The target was an anti-sigma factor antagonist from Streptomycetaceae.

Target sequence: MDRGVVGTTGRDRLSVAVQQQGHCAIFTPAGELDHHTAELLREPMERSVDEGCTKLVVDCSKLEFCDSTGLNVLLGARLKAEAAGGGVHLAGLRPVVARVFEITGAEAVFTVHDTLAEALAG

Starting minibinder: SSEEEKRRREEREIRELLNKSKKNALRLIRDGEKSPEEIKKILEIMIEFLEEMKKFFEKSGEDYKPVIDEIDDVIEFLKELKKSLD

The predicted pose of the binder on its target:
Amino acid sequence: MDRGVVGTTGRDRLSVAVQQQGHCAIFTPAGELDHHTAELLREPMERSVDEGCTKLVVDCSKLEFCDSTGLNVLLGARLKAEAAGGGVHLAGLRPVVARVFEITGAEAVFTVHDTLAEALAG
Amino acid sequence: SSEEEKRRREEREIRELLNKSKKNALRLIRDGEKSPEEIKKILEIMIEFLEEMKKFFEKSGEDYKPVIDEIDDVIEFLKELKKSLD
Repeated sequence: MDRGVVGTTGRDRLSVAVQQQGHCAIFTPAGELDHHTAELLREPMERSVDEGCTKLVVDCSKLEFCDSTGLNVLLGARLKAEAAGGGVHLAGLRPVVARVFEITGAEAVFTVHDTLAEALAG
Repeated sequence: SSEEEKRRREEREIRELLNKSKKNALRLIRDGEKSPEEIKKILEIMIEFLEEMKKFFEKSGEDYKPVIDEIDDVIEFLKELKKSLD
């Protein structure tokens, strides 16, 4: 158990890699997205929209858990990106997380791709 | 205007989400495959998601009142379903 390590709340349960590829910002959350870790994804996504990125892509292939707060981070980012003329694409949802999207009906409000390559092309 | 068209599209998408939430909640109970405790946890996820979504739209202005009311209706529906499992 890794306690007392320097950093913000939730560091051990979620990491988010961010990279720019053309007009796209790509976010790769790894671990658990919940109310403790939500800001680790929310803040960089919102910042990218504020900085003018027109397409946000979330590579969910390493996302192991997502609760209602996590769904709302993604929804808020989508709505913010679309208000700025862009959009959000999700890729590679694992079955456990995909089930949360399905049960809540959240897939009705997201563009979901099987692979990152498809999300980048789309 | 394009702002009104965007808002109308968002409202249609949210309405579709709300309809799916209600259908899925009813299926959970009808299918009988999960315990009442498991169903209540799933309903809690649905309710929390909708409550946070409502707060988002409340900050977006009065033009979203109809969507907020629809979200509230489904939150109430889900809360009543959850209560029925007690």

All structures and binding outcomes here were computed, with no experiment to back them.

## K20W and M46H

The first mutant paired K20W in helix 1 with M46H in helix 2, and was predicted to bind far more loosely than the starting design, which remained the reference. The binder's K20 had rested against target G105 and formed a salt bridge with E107, while M46 touched target I103. Losing a charge pair or putting polar histidine against isoleucine could each have hurt, but the mutant could not be placed reliably on the target.

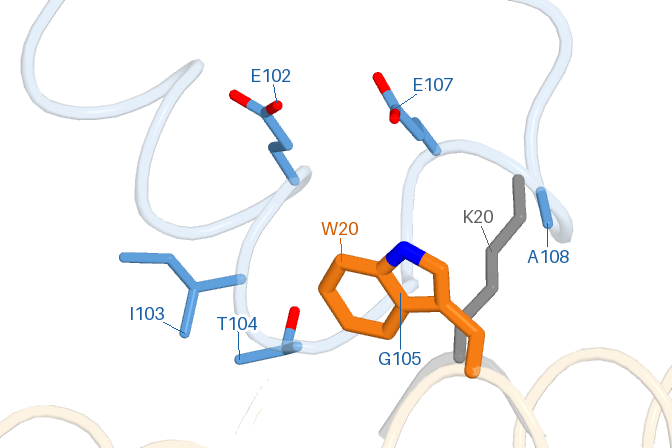
K20W near target E102, I103, G105 and E107, with the old side chain in gray, the new one in orange and target residues in blue. Throughout, dashed lines are the polar contacts of just the one model drawn; the description keeps to bonds found in a majority of the models.

## E52L

Following E52L, the binder was predicted to hold the target more strongly, and this mutant became the reference. The helix 2 glutamate had hydrogen-bonded to target T69 and leaned on N72. Leucine gave up the bond but kept the N72 contact, and binder L28 picked up a contact with target I103. Perhaps the hydrogen bond had not repaid the cost of partly burying a charge.

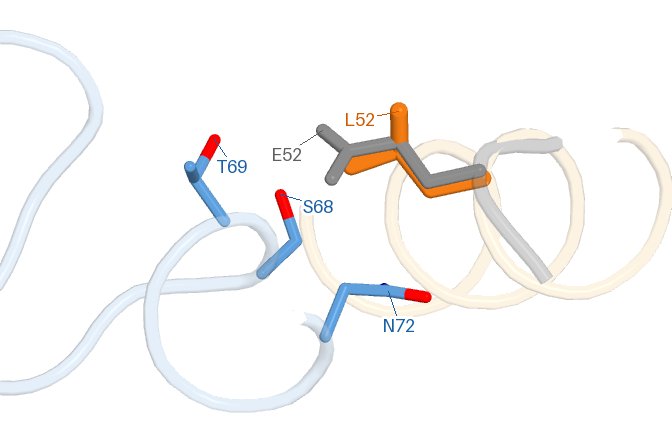
E52L beside target S68, T69 and N72.

## K6Y

The predicted affinity with K6Y trailed that of the reference by a wide margin. K6, early in helix 1, had hydrogen-bonded to the backbone of target E82. The stiff tyrosine ring may have fitted poorly where flexible lysine had been, but without a dependable model of the complex, the size of the loss went unexplained.

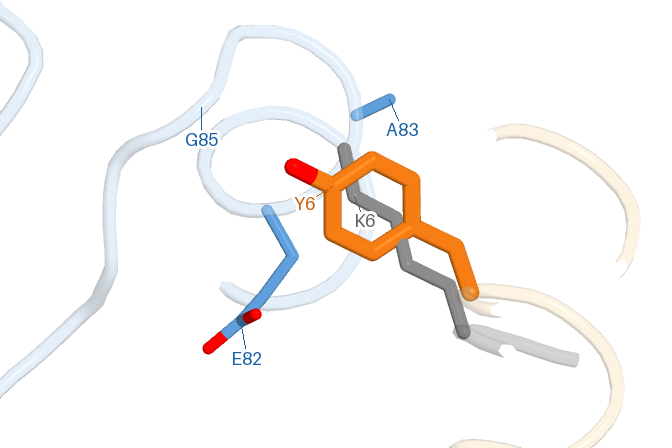
K6Y near target E82, A83 and G85.

## E13T

On its own, E13T looked likely to bind far less tightly than the reference in the predictions. From helix 1, E13 had formed a salt bridge with target R78 and touched V109. Threonine is neutral, shorter and less comfortable in a helix, so it plausibly sacrificed both the charge pair and some local stability. No convincing bound arrangement emerged.

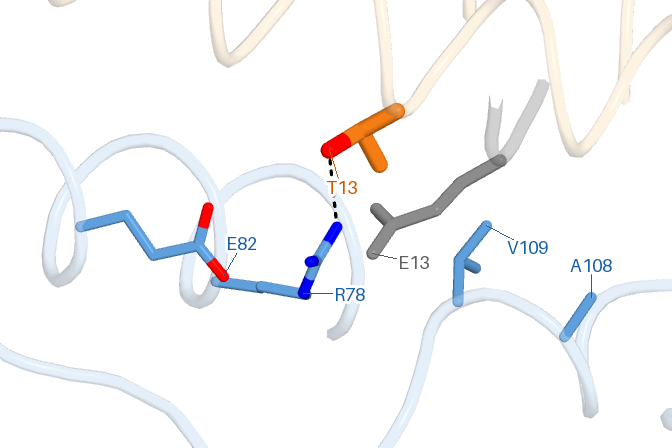
E13T with target R78, E82, A108 and V109.

## N24R

For N24R, the prediction was much looser binding than the reference. N24 in helix 1 had lain against target I103 and hydrogen-bonded to the backbone of E102 and I103. A compact amide suits such a close approach to the main chain, and arginine was probably too long, although the mutant's position was too uncertain to confirm this.

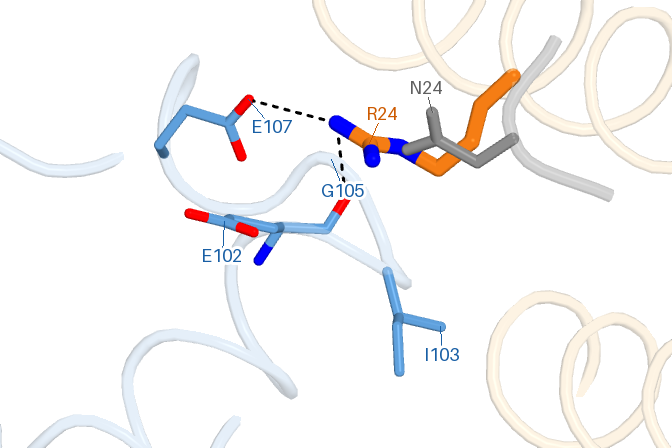
N24R near target E102, I103, G105 and E107.

## R9V and I42K

After R9V and I42K, modelled binding was weaker than the reference. R9 in helix 1 had formed a salt bridge with target E82, despite sitting near the positive R78, and valine made no lasting contact. In helix 2, K42 still touched target I103, but brought a charge to a nonpolar partner.

Elsewhere, binder K20 and L52 gained contacts with target A108 and T69, while binder K6 and L17 lost theirs with E82 and A106. Either mutation could have caused the decline.

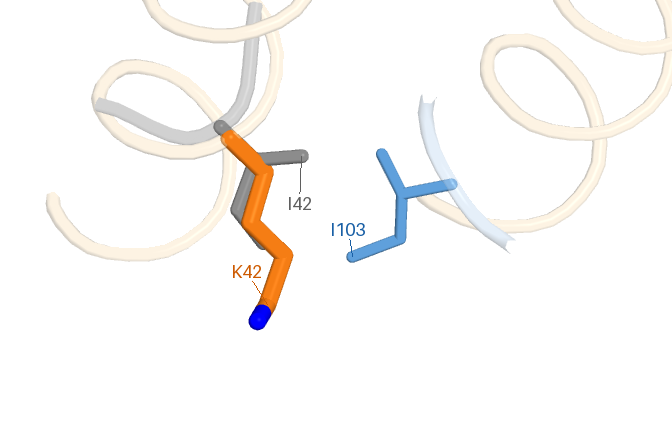
I42K beside target I103.

## F49V and F57L

The computed affinity with F49V and F57L fell far below that of the reference, and no trustworthy complex was found. Both mutations shrank aromatic side chains on helix 2. F49 had contacted target S68, L71, N72, T104 and A106, with a backbone hydrogen bond to N72, while F57 met target L79. Valine could hardly have covered the same surface as F49, though the pair's effects could not be separated.

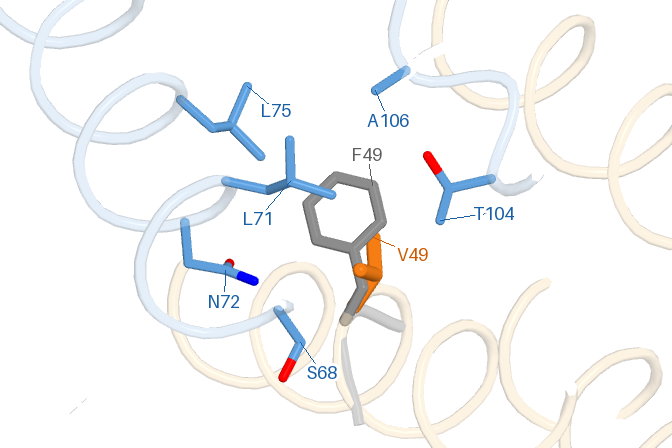
F49V overlaid on the earlier design's pose, among target S68, L71, N72, L75, T104 and A106.

## E10A and K20Q

Taken as a pair, E10A and K20Q were expected to bind far less tightly than the reference. On helix 1, E10 had rested on target L79, and K20 had touched G105 and paired with E107. Alanine offers less packing surface and glutamine cannot form a salt bridge, so both were plausible causes. The mutant's placement stayed unresolved.

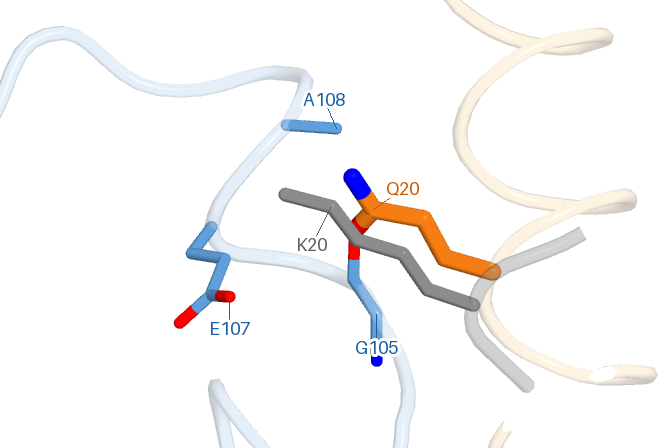
K20Q near target G105, E107 and A108.

## R9N and K34E

The mutant carrying R9N and K34E came out as a looser predicted binder than the reference. Loop residue K34 had only grazed target R99, and glutamate turned that into a salt bridge. Meanwhile, N9 lost the bridge to target E82, and binder L28 left target I103. The new charge pair apparently did not cover the losses. Both mutants lacking R9 had now fared worse, though neither isolated that change.

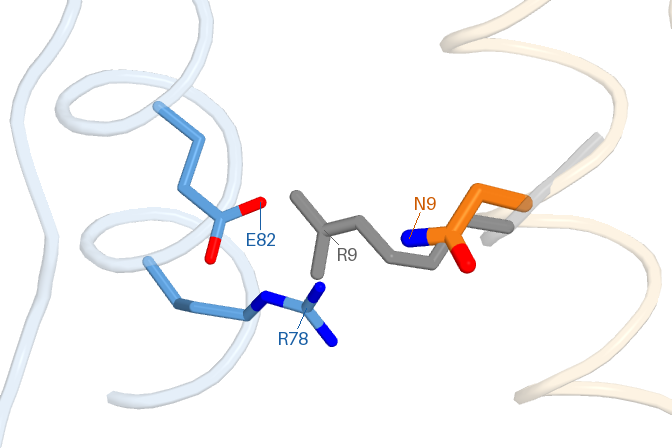
R9N beside target R78 and E82.

## L17K and I42V

With L17K and I42V in place, predicted binding was much weaker than the reference, with no well-defined complex. L17 in helix 1 had nestled against target G105, A106 and V109, a patch offering little to offset a buried lysine charge. That seemed the likelier problem, but trimming I42 could also have loosened its contact with target I103.

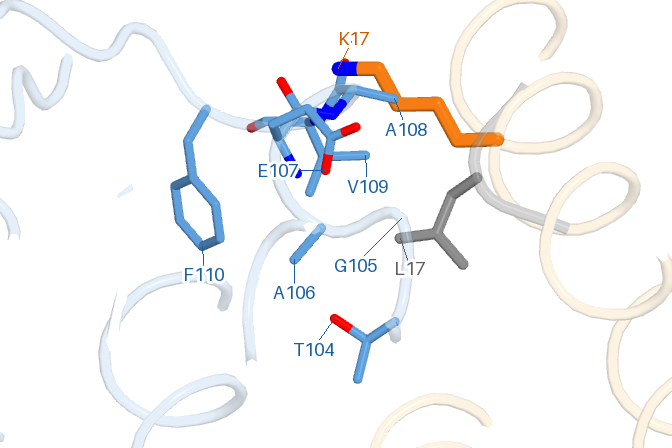
L17K overlaid on the earlier design's pose, near target G105, A106, V109 and F110.

## F56R

The predicted affinity conferred by F56R exceeded that of the reference, and the mutation was carried forward alongside E52L. The helix 2 phenylalanine had covered target G76 and L79. Arginine lay along N72, L75 and G76 and hydrogen-bonded to both the side chain and backbone of N72. The backbone of binder L52 also gained a bond to N72. Arginine probably suited this mixed surface because its hydrocarbon stem could pack while its tip satisfied polar groups.

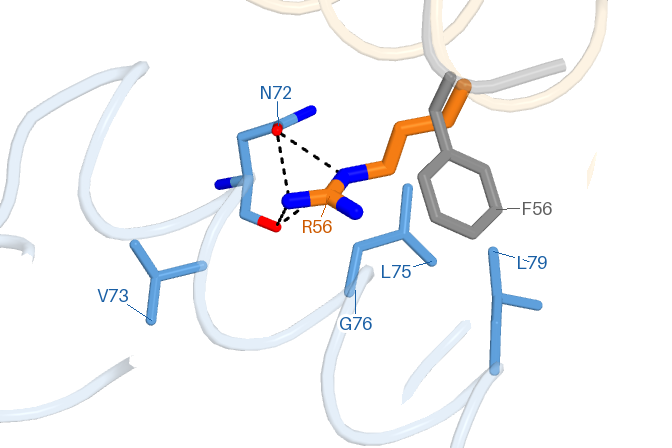
F56R along target N72, L75, G76 and L79.

## L17H and I42T

Together, L17H and I42T seemed likely, in the model, to bind far less tightly than the new reference. Both put more polar groups at hydrophobic contacts: position 17 had faced target G105, A106 and V109, and position 42 had faced I103. No reliable binding mode appeared. As with the earlier pair at these positions, the result suggested that at least one needed its original nonpolar shape.

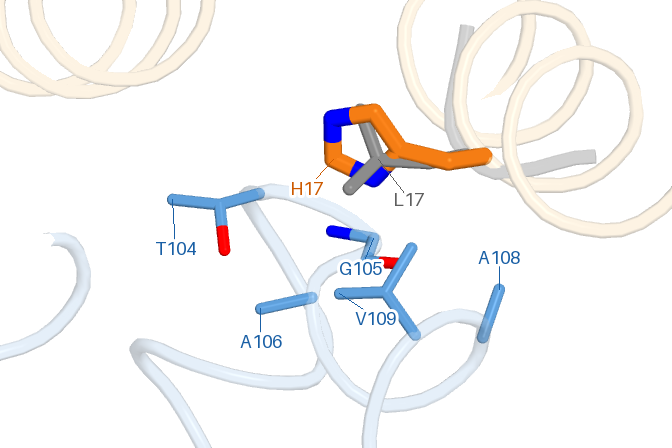
L17H near target G105, A106 and V109.

## S21A

The computed verdict on S21A was looser binding than the reference. The helix 1 serine had hydrogen-bonded to the backbone of target T104, whereas alanine only brushed I103 and T104. Binder E13 also lost contact with target V109. Since alanine is serine without its hydroxyl, that small polar group appeared to be doing useful work.

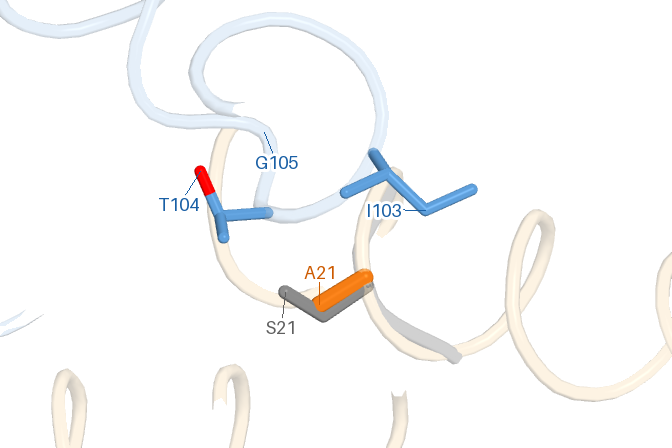
S21A beside target I103, T104 and G105.

## E10L and M46I

Following E10L and M46I, the binder was predicted to bind far more strongly, and both mutations joined the reference. E10 had touched target L79 while sitting close to the negative E82, and leucine kept the contact without the like charge. In helix 2, isoleucine preserved methionine's contact with target I103 and added T104.

Binder R56 also shifted its packing from target N72 to L79, and L52 lost its backbone bond to N72. Less repulsion and a snugger fit may both have helped, but neither mutation was tested alone.

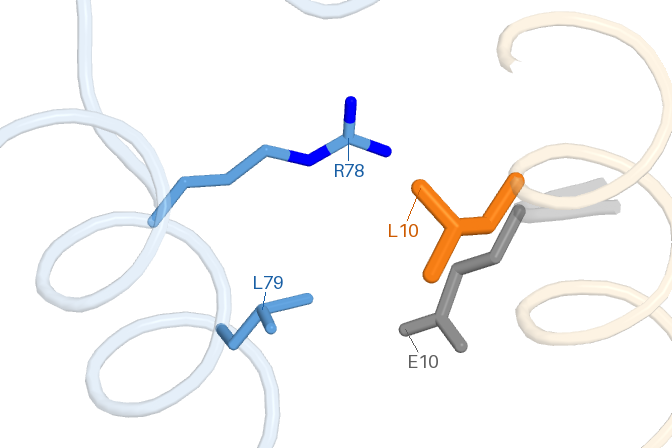
E10L beside target R78 and L79.

## N24S

The modelled affinity with N24S fell short of the updated reference. Serine still touched target I103 and bonded to its backbone, but the hydrogen bond to E102 disappeared. A contact gained between binder F49 and target T104 evidently did not compensate. With arginine apparently too long and serine too short, asparagine seemed well matched to this gap.

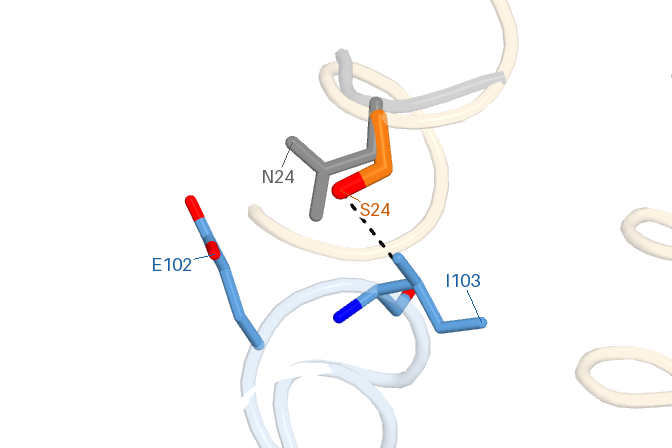
N24S next to target E102 and I103.

## L52H

Taken alone, L52H was expected to bind far less tightly than the reference. Leucine had been touching target S68 and N72, and histidine retained only N72. Target S68 also lost a hydrogen bond from the backbone of binder I45 and gained one from binder E48. These modest shifts did not fully explain so large a drop, though leucine's advantage over both histidine and glutamate suggested a preference for nonpolar packing.

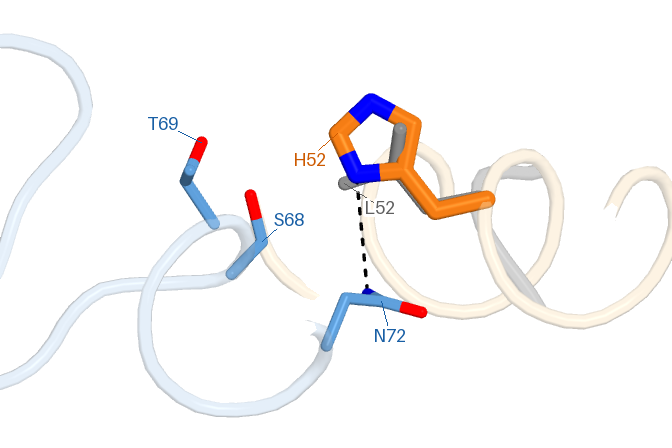
L52H beside target S68, T69 and N72.

## F57Y

For F57Y, the calculation pointed to much looser binding than the reference. Both rings reached from helix 2 to target L79, so the contacts offered no explanation. One possibility was that tyrosine's hydroxyl landed in a greasy spot without a hydrogen-bonding partner.

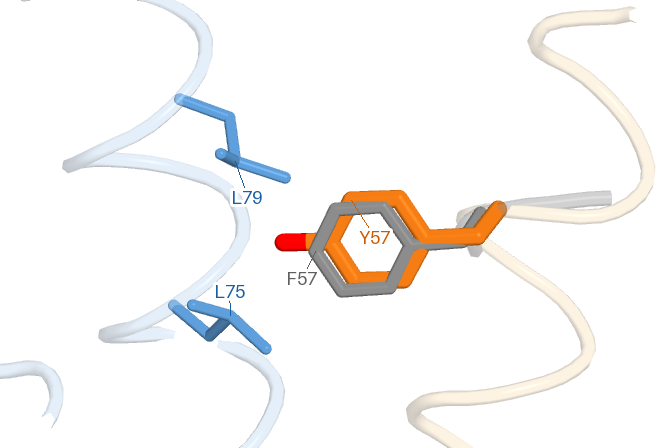
F57Y near target L75 and L79.

## E16L

After E16L, predicted binding was about as strong as before, and the reference kept its glutamate. Either side chain at this helix 1 position rested against target A108. That contact seemed indifferent to charge, a reminder that swapping glutamate for leucine did not help everywhere.

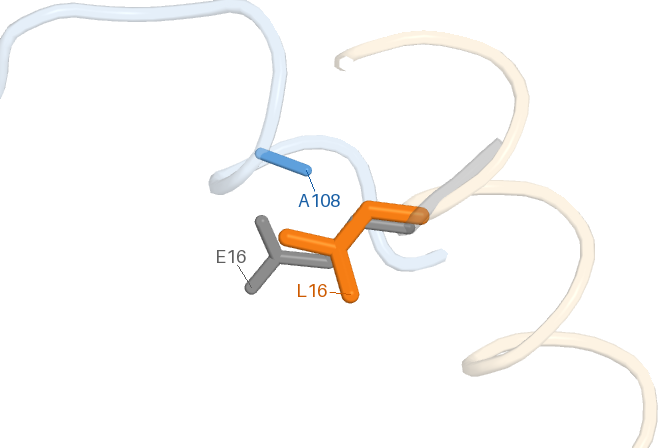
E16L beside target A108.

## N24S and S60M

The predicted affinity with N24S and S60M roughly equalled that of the reference, so neither was kept. S24 again lost the bond to the backbone of target E102. In helix 2, S60 had made no consistent contact, but methionine reached target L79. Binder F57 lost its own contact with L79, while F49 gained target T104. Because N24S alone had been worse against the same reference, S60M appeared to make up the difference.

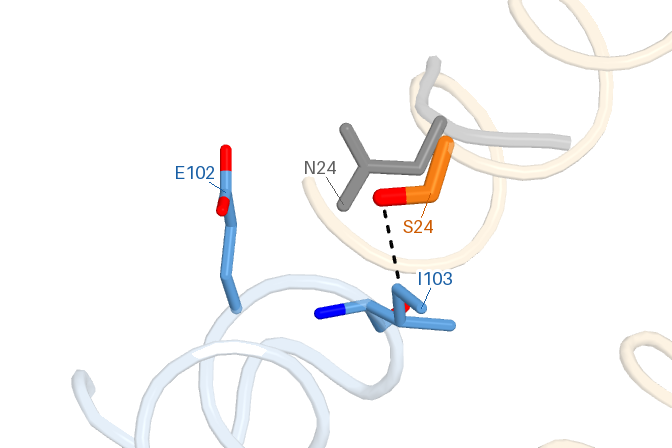
N24S with target E102 and I103.

## What this target wanted

The best design carried E10L, M46I, E52L and F56R. It was predicted to bind far better than the starting design, with a confidently modelled interface.

Final sequence: SSEEEKRRRLEREIRELLNKSKKNALRLIRDGEKSPEEIKKILEIIIEFLELMKKRFEKSGEDYKPVIDEIDDVIEFLKELKKSLD

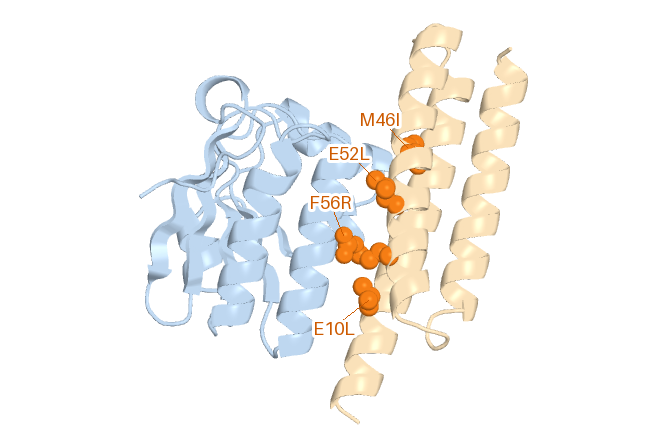
The final complex, with the target in pale blue, the binder in pale orange and side chains that differ from the start as orange spheres.

The predictions favored nonpolar side chains across much of the binder's two contacting helices. L10 and F57 met target L79, M53 met L75, and L17 covered G105, A106 and V109. I42 and I46 lay against target I103, the large F49 ring against L71 and A106, and L52 against S68 and N72. Support for positions 10, 17, 42, 46 and 49 came only from paired mutations, and M53 was never varied.

They also favored polar groups with the reach to meet specific partners. Binder E13 and K20 formed salt bridges with target R78 and E107, the small S21 and N24 bonded to the target backbone from E102 to T104, and R56 combined packing with hydrogen bonds to N72. Position 16 accepted glutamate or leucine, and methionine at 60 looked worth testing alone.

The changes to avoid, by these predictions, were adding polarity to the hydrophobic contacts, even a hydroxyl on F57, shrinking F49 and F57 together, removing the charges at 13 or 20, stripping the hydroxyl from S21, and resizing N24. Mutants replacing binder K6 or R9 also fared worse, although neither residue held a steady contact in the final interface.